Sequence changes in a minibinder for a Rhodopirellula DUF695 domain-containing protein

Target sequence: MANDPEKHRWSLCELDYGGMPLFLRINESAREWIGHPDYGIKLGFAVQMLDSEGASIPDPTENESLADLEDRIVETVAEGADGIHVLTLTNASMKELVFYIKEGADIGAMHESLKNADATHEVQCQAVWDHDWAAFTEFLPEDDA

Starting binder sequence: MIKILARIERNGKNKGIDFGEEKGLNPEVRARRVIIAYFVFRIPEEVASEDFKKLFKIAKELREKGYSIKEIAEEIKKRL

A model of the two together, with the target as the first chain:
């Protein structure tokens, strides 16, 4: 990526999504890359929360236990692809990390390496073409006017 | 509608993060924001505003004693 991820700016946001709170980490520094022709693949890695019945926030102990897995997902994508981490989505039922990457990455190998990264959570993977970055722009708050 | 709760940098230069600017908000809403900042976003104590640092310490202590999120939020609300 042209930008240094260590210098990225993030917004922490909340949204009512389908009657449940959705908590967002949004990479504001990724805005300048929206729709870039080389980064047309949306790549998501997600986990299901094990105990989400009736809750409005993710279970704190479970959410804390996912920190290492989140780091490994970010590291795996950084090593296996040319891309940018644009969103982390969290609610009481799930957590998903979303990236936009160039073609040519071995996405299956990344997913395989993550399937056994956590003893209790199965990492799910989705990769789709999204040339307009619609999955990112759907969640962008209004810029400071 | 998306609510912006905080803006941060990943490089560790963030200081004084205050989850909202909302001294006028009622204590229940403010307590919920403390819960979200600490338990959902896992904001480190060292980068939080001084007011939030104090409340995070309470949340941490009560969690270690086995209190529920609801009980922790009520205790935080009393201090707001």
């Amino acid at each position: 990526m042209a930008n240094d991820p260590e210098k990225h700016r993030w917004s922490l946001c909340e949204l009512d999504y389908g009657g449940m709170p959705l908590f967002l980490r949004i990479n504001e520094s990724a805005r300048e890359w929206i729709g870039h022709p080389d980064y047309g693949i949306k790549l998501g890695f997600a986990v299901q929360m094990l105990d989400s019945e009736g809750a409005s926030i993710p279970d704190p102990t479970e959410n804390e236990s996912l920190a290492d897995l989140e780091d490994r997902i970010v590291e795996t994508v950084a090593e296996g692809a040319d891309g940018i981490h644009v969103l982390t989505l969290t609610n009481a039922s799930m957590k998903e990390l979303v990236f936009y990457i160039k073609e040519g990455a071995d996405i299956g190998a990344m997913h395989e390496s993550l399937k056994n990264a956590d003893a209790t959570h199965e990492v799910q993977c989705q990769a789709v073409w999204d040339h307009d970055w619609a999955a990112f722009t759907e969640f962008l708050p209004e810029d400071d006017a | 509608m998306i609510k912006i709760l905080a803006r941060i940098e990943r490089n560790g230069k963030n200081k004084g993060i205050d989850f909202g600017e909302e001294k006028g908000l009622n204590p229940e809403v403010r307590a919920r924001r403390v819960i979200i900042a600490y338990f959902v976003f896992r904001i480190p104590e060292e980068v939080a505003s001084e007011d939030f640092k104090k409340l995070f310490k309470i949340a941490k202590e009560l969690r270690e004693k086995g209190y529920s999120i609801k009980e922790i939020a009520e205790e935080i609300k009393k201090r707001l």

All structures and effects on binding described here are computer predictions, with nothing measured experimentally.

1. What does p.Phe41Asn, in the binder's first helix, do to the starting baseline? Predicted binding is greatly reduced. Phe41 rests against target Leu12, Phe23, Leu24 and Arg25 and hydrogen-bonds to Arg25 through its backbone, whereas Asn41 retains only Leu12. A small polar side chain probably cannot cover this largely hydrophobic patch.

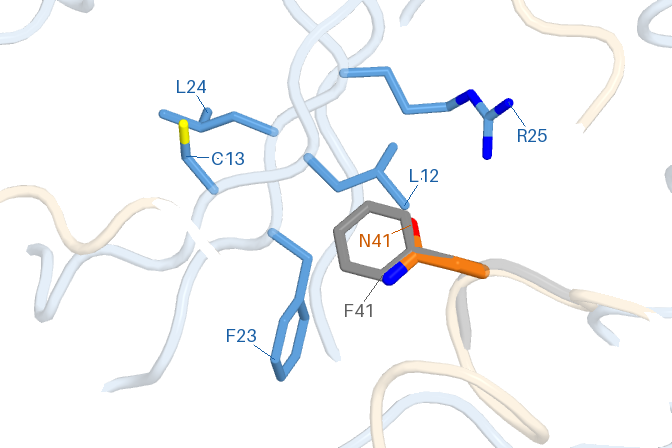
Binder p.Phe41Asn near target Leu12, Phe23, Leu24 and Arg25, with the old side chain gray, the new one orange and target residues blue. Dashes in these pictures mark polar contacts in a single prediction; a bond that most other predictions lack is treated as absent in the text.

2. How does the binder fare with p.Leu5Val + p.Phe39Arg? This variant has greatly reduced predicted binding and no reliably modelled placement. In the baseline, first-strand Leu5 pairs its backbone with target Leu12 and touches Cys13 and Glu14, while first-helix Phe39 lies against target Pro60 and forms a backbone hydrogen bond to Asn63. Disturbing either site could be responsible.

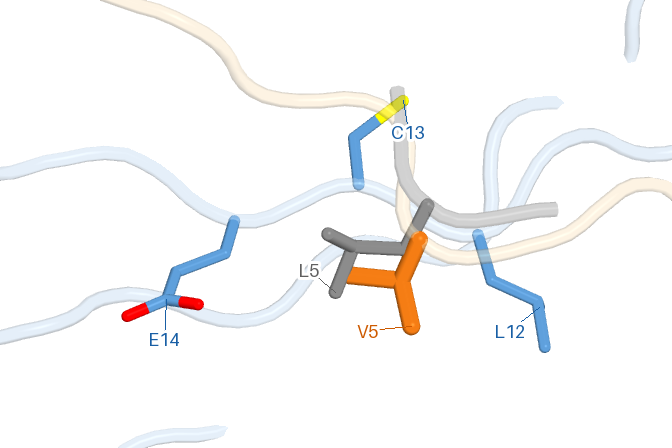
Binder p.Leu5Val with target Leu12, Cys13 and Glu14.

3. What follows from p.Glu9Gln in the first strand? Predicted binding is essentially unchanged, so the baseline stands. Glu9 leans on target Arg9, which Gln9 only grazes. Neither that contact nor the negative charge appears to contribute much.

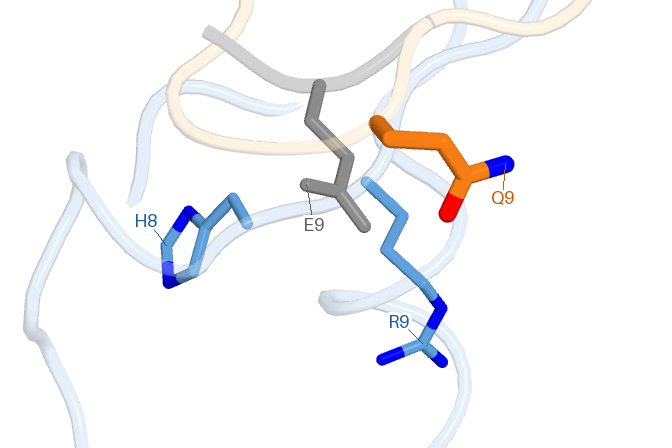
Binder p.Glu9Gln with target His8 and Arg9.

4. What is the effect of p.Phe41Ala + p.Ile69Leu? The pair leaves predicted binding greatly reduced. In the third helix, Leu69 preserves the contacts of Ile69 with target Ile57 and Pro60. Ala41, like Asn41, keeps only target Leu12, so the missing ring is the likelier cause, although the mutations are not separated here.

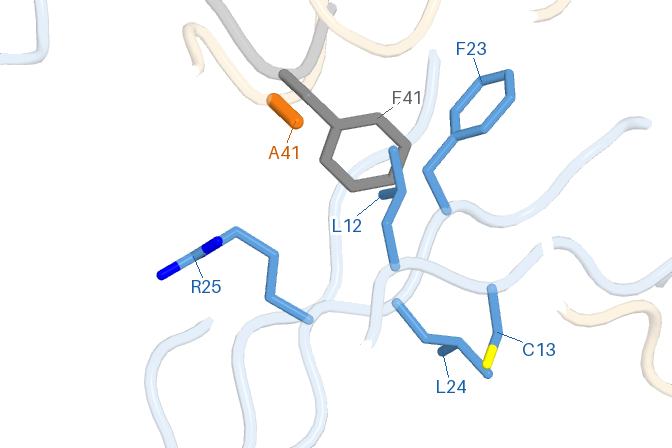
Binder p.Phe41Ala with target Leu12, Phe23, Leu24 and Arg25.

5. How does p.Arg42Asp, in the loop after the first helix, compare with the baseline? Predicted binding is sharply reduced. Despite lying near the target's positive Arg25 and Lys95, Arg42 forms a salt bridge with target Glu70, hydrogen-bonds to Asn63 and touches Ala67. The short, acidic Asp42 loses these contacts and sits near target Glu64, which probably repels it.

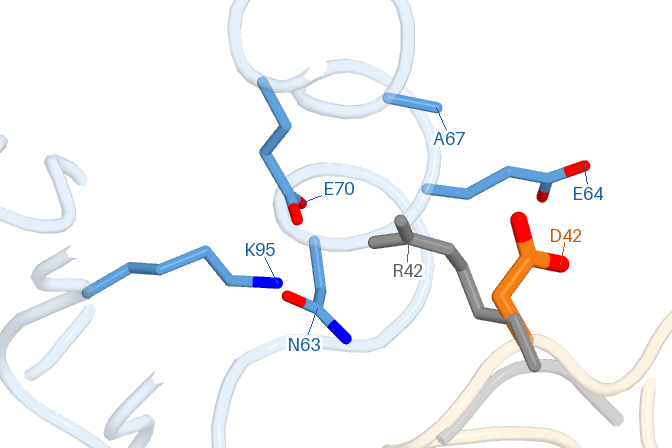
Binder p.Arg42Asp with target Asn63, Glu64, Ala67, Glu70 and Lys95.

6. What happens with p.Ile36Lys in the first helix? Here predicted binding is greatly reduced. Ile36 contacts target Phe23; Lys36 still does, and adds a salt bridge to target Glu14, but binder Arg32 loses its own bridge to that glutamate. The variant seems merely to swap one ion pair for another while placing a charge on a hydrophobic surface.

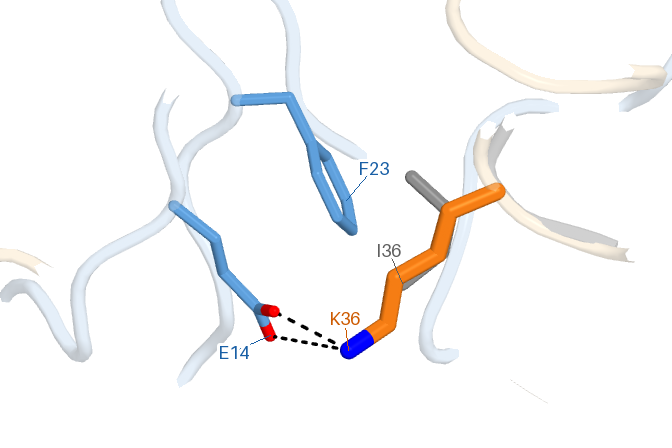
Binder p.Ile36Lys with target Glu14 and Phe23.

7. What does p.Ala37Leu, one residue along the helix, do? Predicted binding is improved, and this variant becomes the baseline. Ala37 has no consistent target contact, while Leu37 just brushes target Leu12. Elsewhere, binder Arg42 settles against target Asn63, and binder Leu5 loses touch with target Cys13 and Glu14. The larger side chain may fill space beside the hydrophobic patch, but these small shifts do not fully explain the gain.

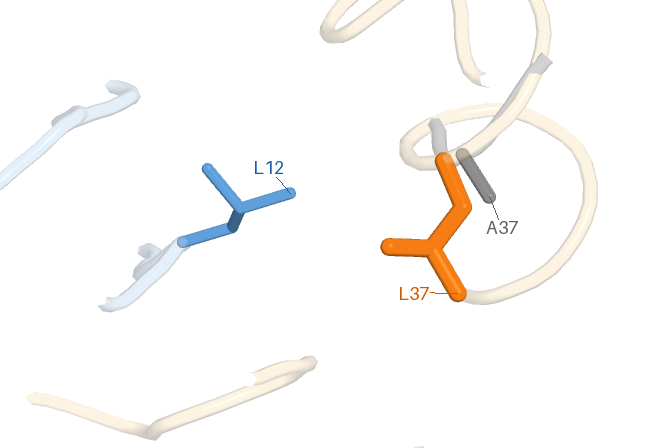
Binder p.Ala37Leu with target Leu12.

8. How does the binder respond to p.Gly16Ser in its second strand? Predicted binding stays about the same, and the mutation is not kept. Neither glycine nor serine makes lasting contact with the target, so the added hydroxyl has no evident partner there.

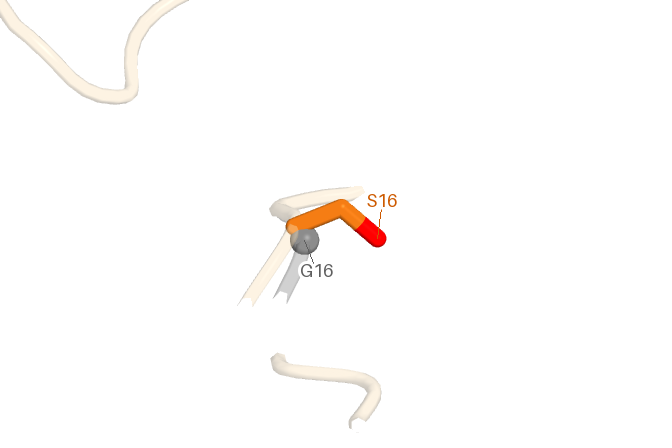
Binder p.Gly16Ser, with no target residue close enough to draw.

9. What comes of p.Phe41Trp + p.Arg42Asn? Together they give greatly reduced predicted binding. Trp41 touches the same target residues as Phe41, plus Thr88 and Thr90, but lacks the backbone hydrogen bond to Arg25. Asn42 loses the salt bridge to target Glu70 and only skims Asn63 and Glu64. Binder Ile43 also leaves target Leu12. Either mutation may be costly, and the wider reach of tryptophan does not rescue the pair.

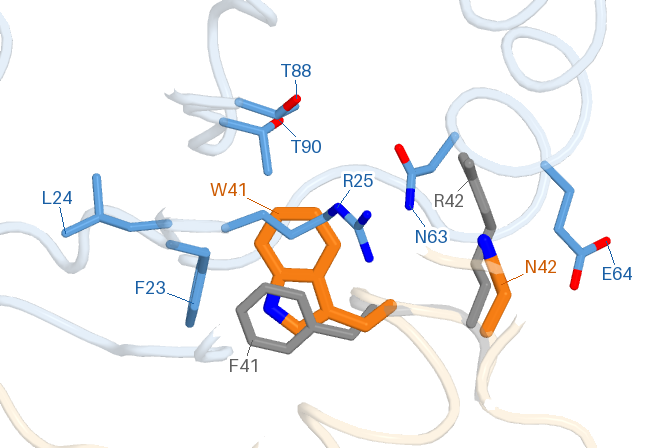
Binder p.Phe41Trp + p.Arg42Asn with target Phe23, Arg25, Asn63, Glu64, Thr88 and Thr90.

10. Where does p.Lys3Arg + p.Ile69Leu leave the design? Predicted binding is effectively unchanged, and the baseline is retained. First-strand Arg3 keeps the backbone hydrogen bond of Lys3 to target Glu14 and adds a salt bridge, while Leu69 still meets target Ile57 and Pro60. Binder Ile8 and Val40 lose contact with target Trp10 and Ile57, respectively, perhaps offsetting any gain.

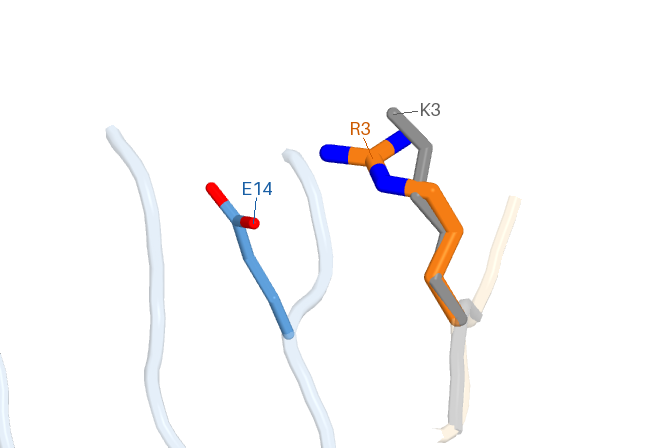
Binder p.Lys3Arg with target Glu14.

11. What do the loop mutations p.Asn11Lys + p.Asn26Ser do? They leave predicted binding about level, and neither is adopted. Both positions lack persistent target contacts in the current baseline and in the variant, which probably explains their tolerance.

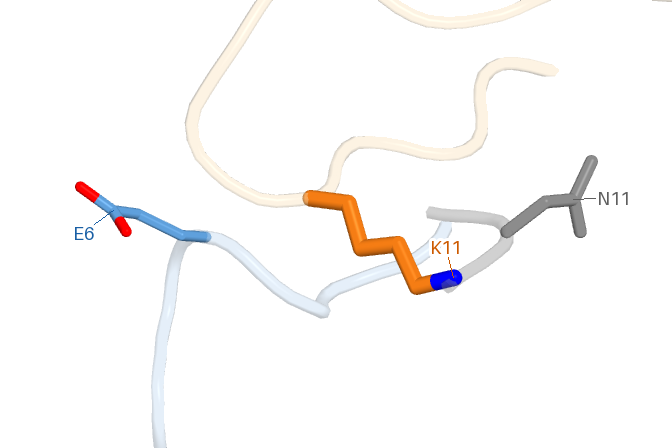
Binder p.Asn11Lys with target Glu6, the old binder overlaid on the new pose.

12. How does p.Ala6Val + p.Arg7Tyr in the first strand perform? Predicted binding is reduced. Val6 still touches target Leu12 but loses the backbone hydrogen bond Ala6 makes to it. Tyr7 gives up the hydrogen bond of Arg7 to target Ser11 and its salt bridge to Glu28, only glancing off Arg9 and Trp10. Binder Lys3 also loses its backbone bond to target Glu14, suggesting looser strand pairing, though neither mutation can be singled out.

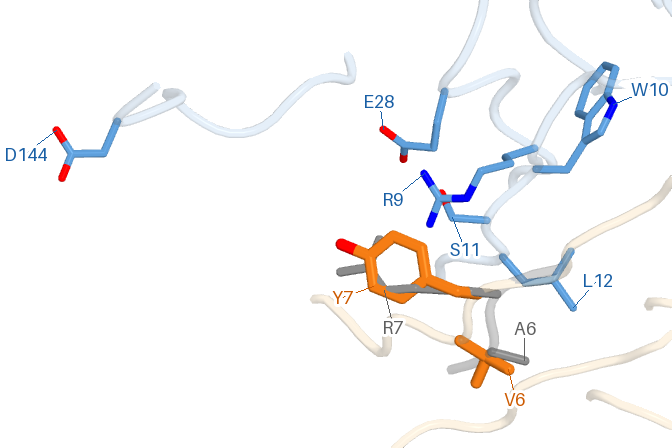
Binder p.Ala6Val + p.Arg7Tyr with target Arg9, Trp10, Ser11, Leu12 and Glu28.

13. What results from p.Leu5Lys + p.Glu9Asp in the same strand? This combination has reduced predicted binding. Lys5 loses the backbone pairing of Leu5 with target Leu12 and scarcely reaches Ser11, while position 9 trades a faint contact with target Arg9 for one with Trp10. Binder Ile2 leaves target Cys13 and Pro141, and binder Lys3 unpairs from target Glu14. The strand appears to peel away, with either mutation a possible cause.

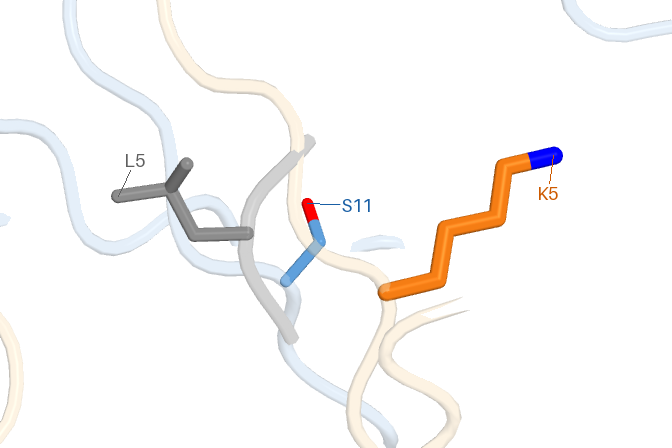
Binder p.Leu5Lys with target Ser11, the old binder overlaid on the new pose.

14. What does p.Phe39Tyr + p.Phe41Arg do in the first helix? Predicted binding is greatly reduced, and the binder's position becomes too uncertain to assign contacts. In the baseline, Phe39 covers target Pro60 and Phe41 covers the patch around target Leu12 and Phe23. A charge at that patch is a plausible cause, but the tyrosine hydroxyl may contribute.

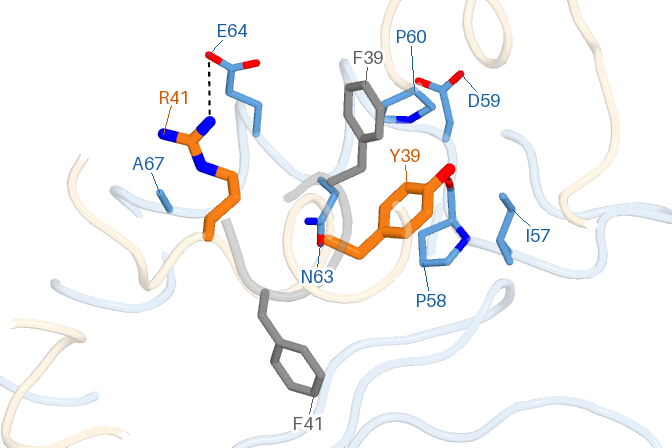
Binder p.Phe39Tyr + p.Phe41Arg with target Ile57, Pro58, Pro60, Asn63 and Glu64.

15. How does p.Ile2Leu + p.Phe41Trp measure up? The variant shows sharply reduced predicted binding. Near the binder's N-terminus, Leu2 keeps the contacts of Ile2 with target Cys13, Leu15 and Pro141 and adds Ile26. Trp41 preserves the packing of Phe41 but again lacks the backbone bond to target Arg25, and binder Ile8 leaves target Trp10. Both tryptophan variants fare poorly, suggesting an oversized ring, although neither tests it alone.

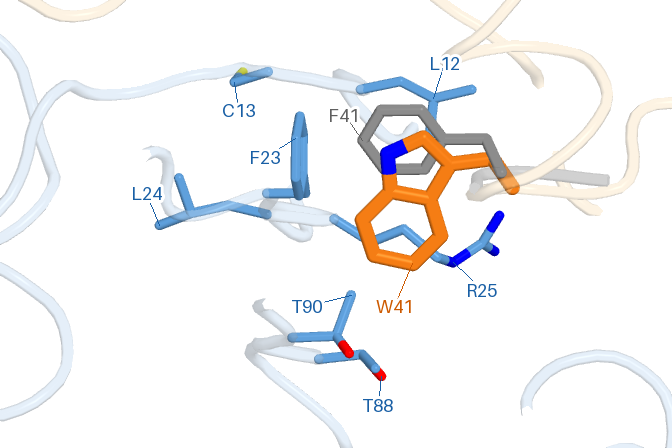
Binder p.Phe41Trp with target Leu12, Phe23, Leu24 and Arg25.

16. What is the result of p.Glu22Tyr + p.Ile69Leu? Predicted binding is improved, and both mutations enter the baseline. Loop position 22 has no regular target contact before or after, Leu69 meets target Ile57 and Pro60 just as Ile69 does, and binder Val40 loses target Ile57. These contacts do not explain the improvement. Leu69 brings no gain alongside Arg3, which hints at a role for Tyr22 without isolating it.

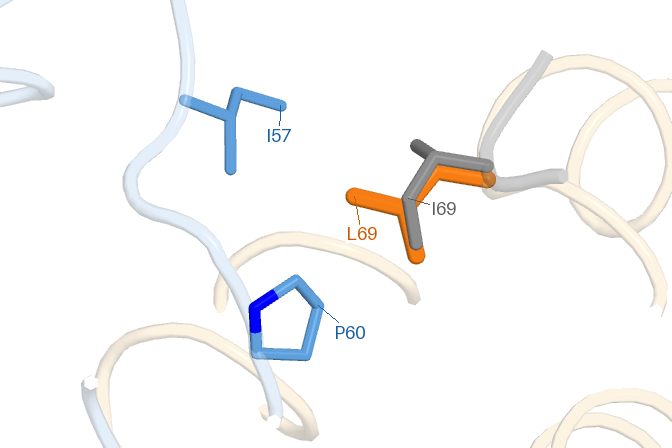
Binder p.Ile69Leu with target Ile57 and Pro60.

17. How does the design fare with p.Arg7Glu + p.Ile8Phe in the first strand? Predicted binding is reduced, so the baseline holds. Phe8, like Ile8, pairs its backbone with target Trp10 and lies against Trp10 and Leu12. Glu7 still touches target Ser11 but loses the hydrogen bond to it and the salt bridge to Glu28. Charge reversal is the likelier cause, though the bulkier Phe8 cannot be excluded.

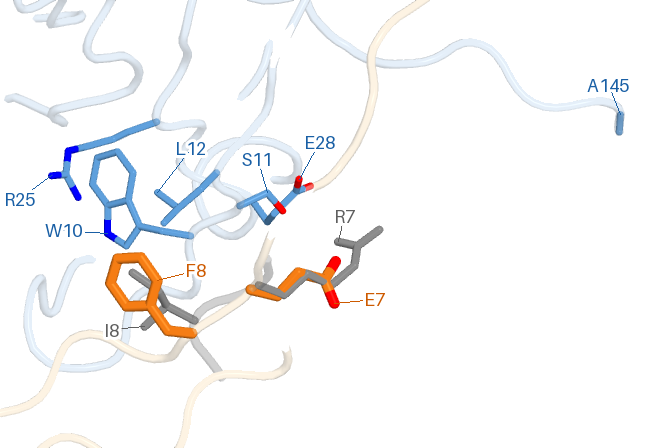
Binder p.Arg7Glu + p.Ile8Phe with target Trp10, Ser11, Leu12 and Glu28.

The best design overall carries p.Glu22Tyr + p.Ala37Leu + p.Ile69Leu, with a confidently modelled interface and improved predicted binding over the start.

Final binder sequence: MIKILARIERNGKNKGIDFGEYKGLNPEVRARRVIILYFVFRIPEEVASEDFKKLFKIAKELREKGYSLKEIAEEIKKRL

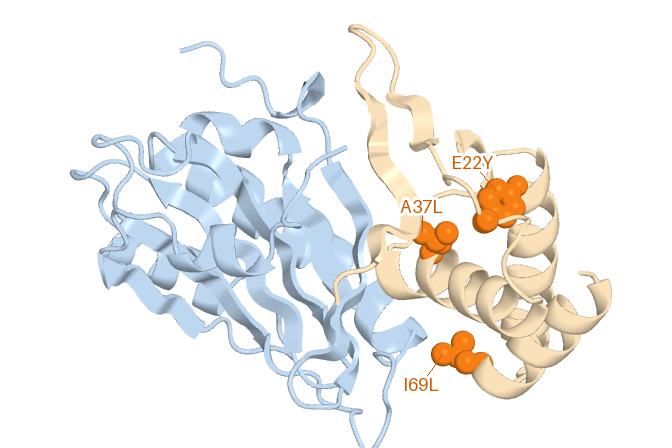
The whole final complex, with the target pale blue, the binder pale orange and side chains that differ from the start as orange spheres.

For this target, the predictions favor a binder strand whose backbone at positions 3, 5, 6 and 8 pairs with target Glu14, Leu12 and Trp10. Hydrophobic side chains at binder positions 2, 4, 5 and 8 and a small Ala6 accompany that pairing, while Arg7 reaches target Ser11 and Glu28.

Over the target's Leu12 and Phe23 patch, they favor phenylalanine at binder position 41, surrounded by nonpolar Ile36, Leu37, Val40 and Ile43. Binder Phe39 and Leu69 cover target Pro60. At the edges, binder Arg42 supplies a long, positive side chain for target Asn63 and Glu70, and binder Arg32 pairs with target Glu14.

The predictions argue against replacing Phe41 with smaller, polar or larger residues, placing lysine at 36, removing Arg7 or Arg42, or loosening the strand pairing, though several of these lessons rest on paired mutations. Binder positions 9, 11, 16 and 26 tolerate the mild changes tried, and a new salt bridge or extra contact is no guarantee of improved predicted binding.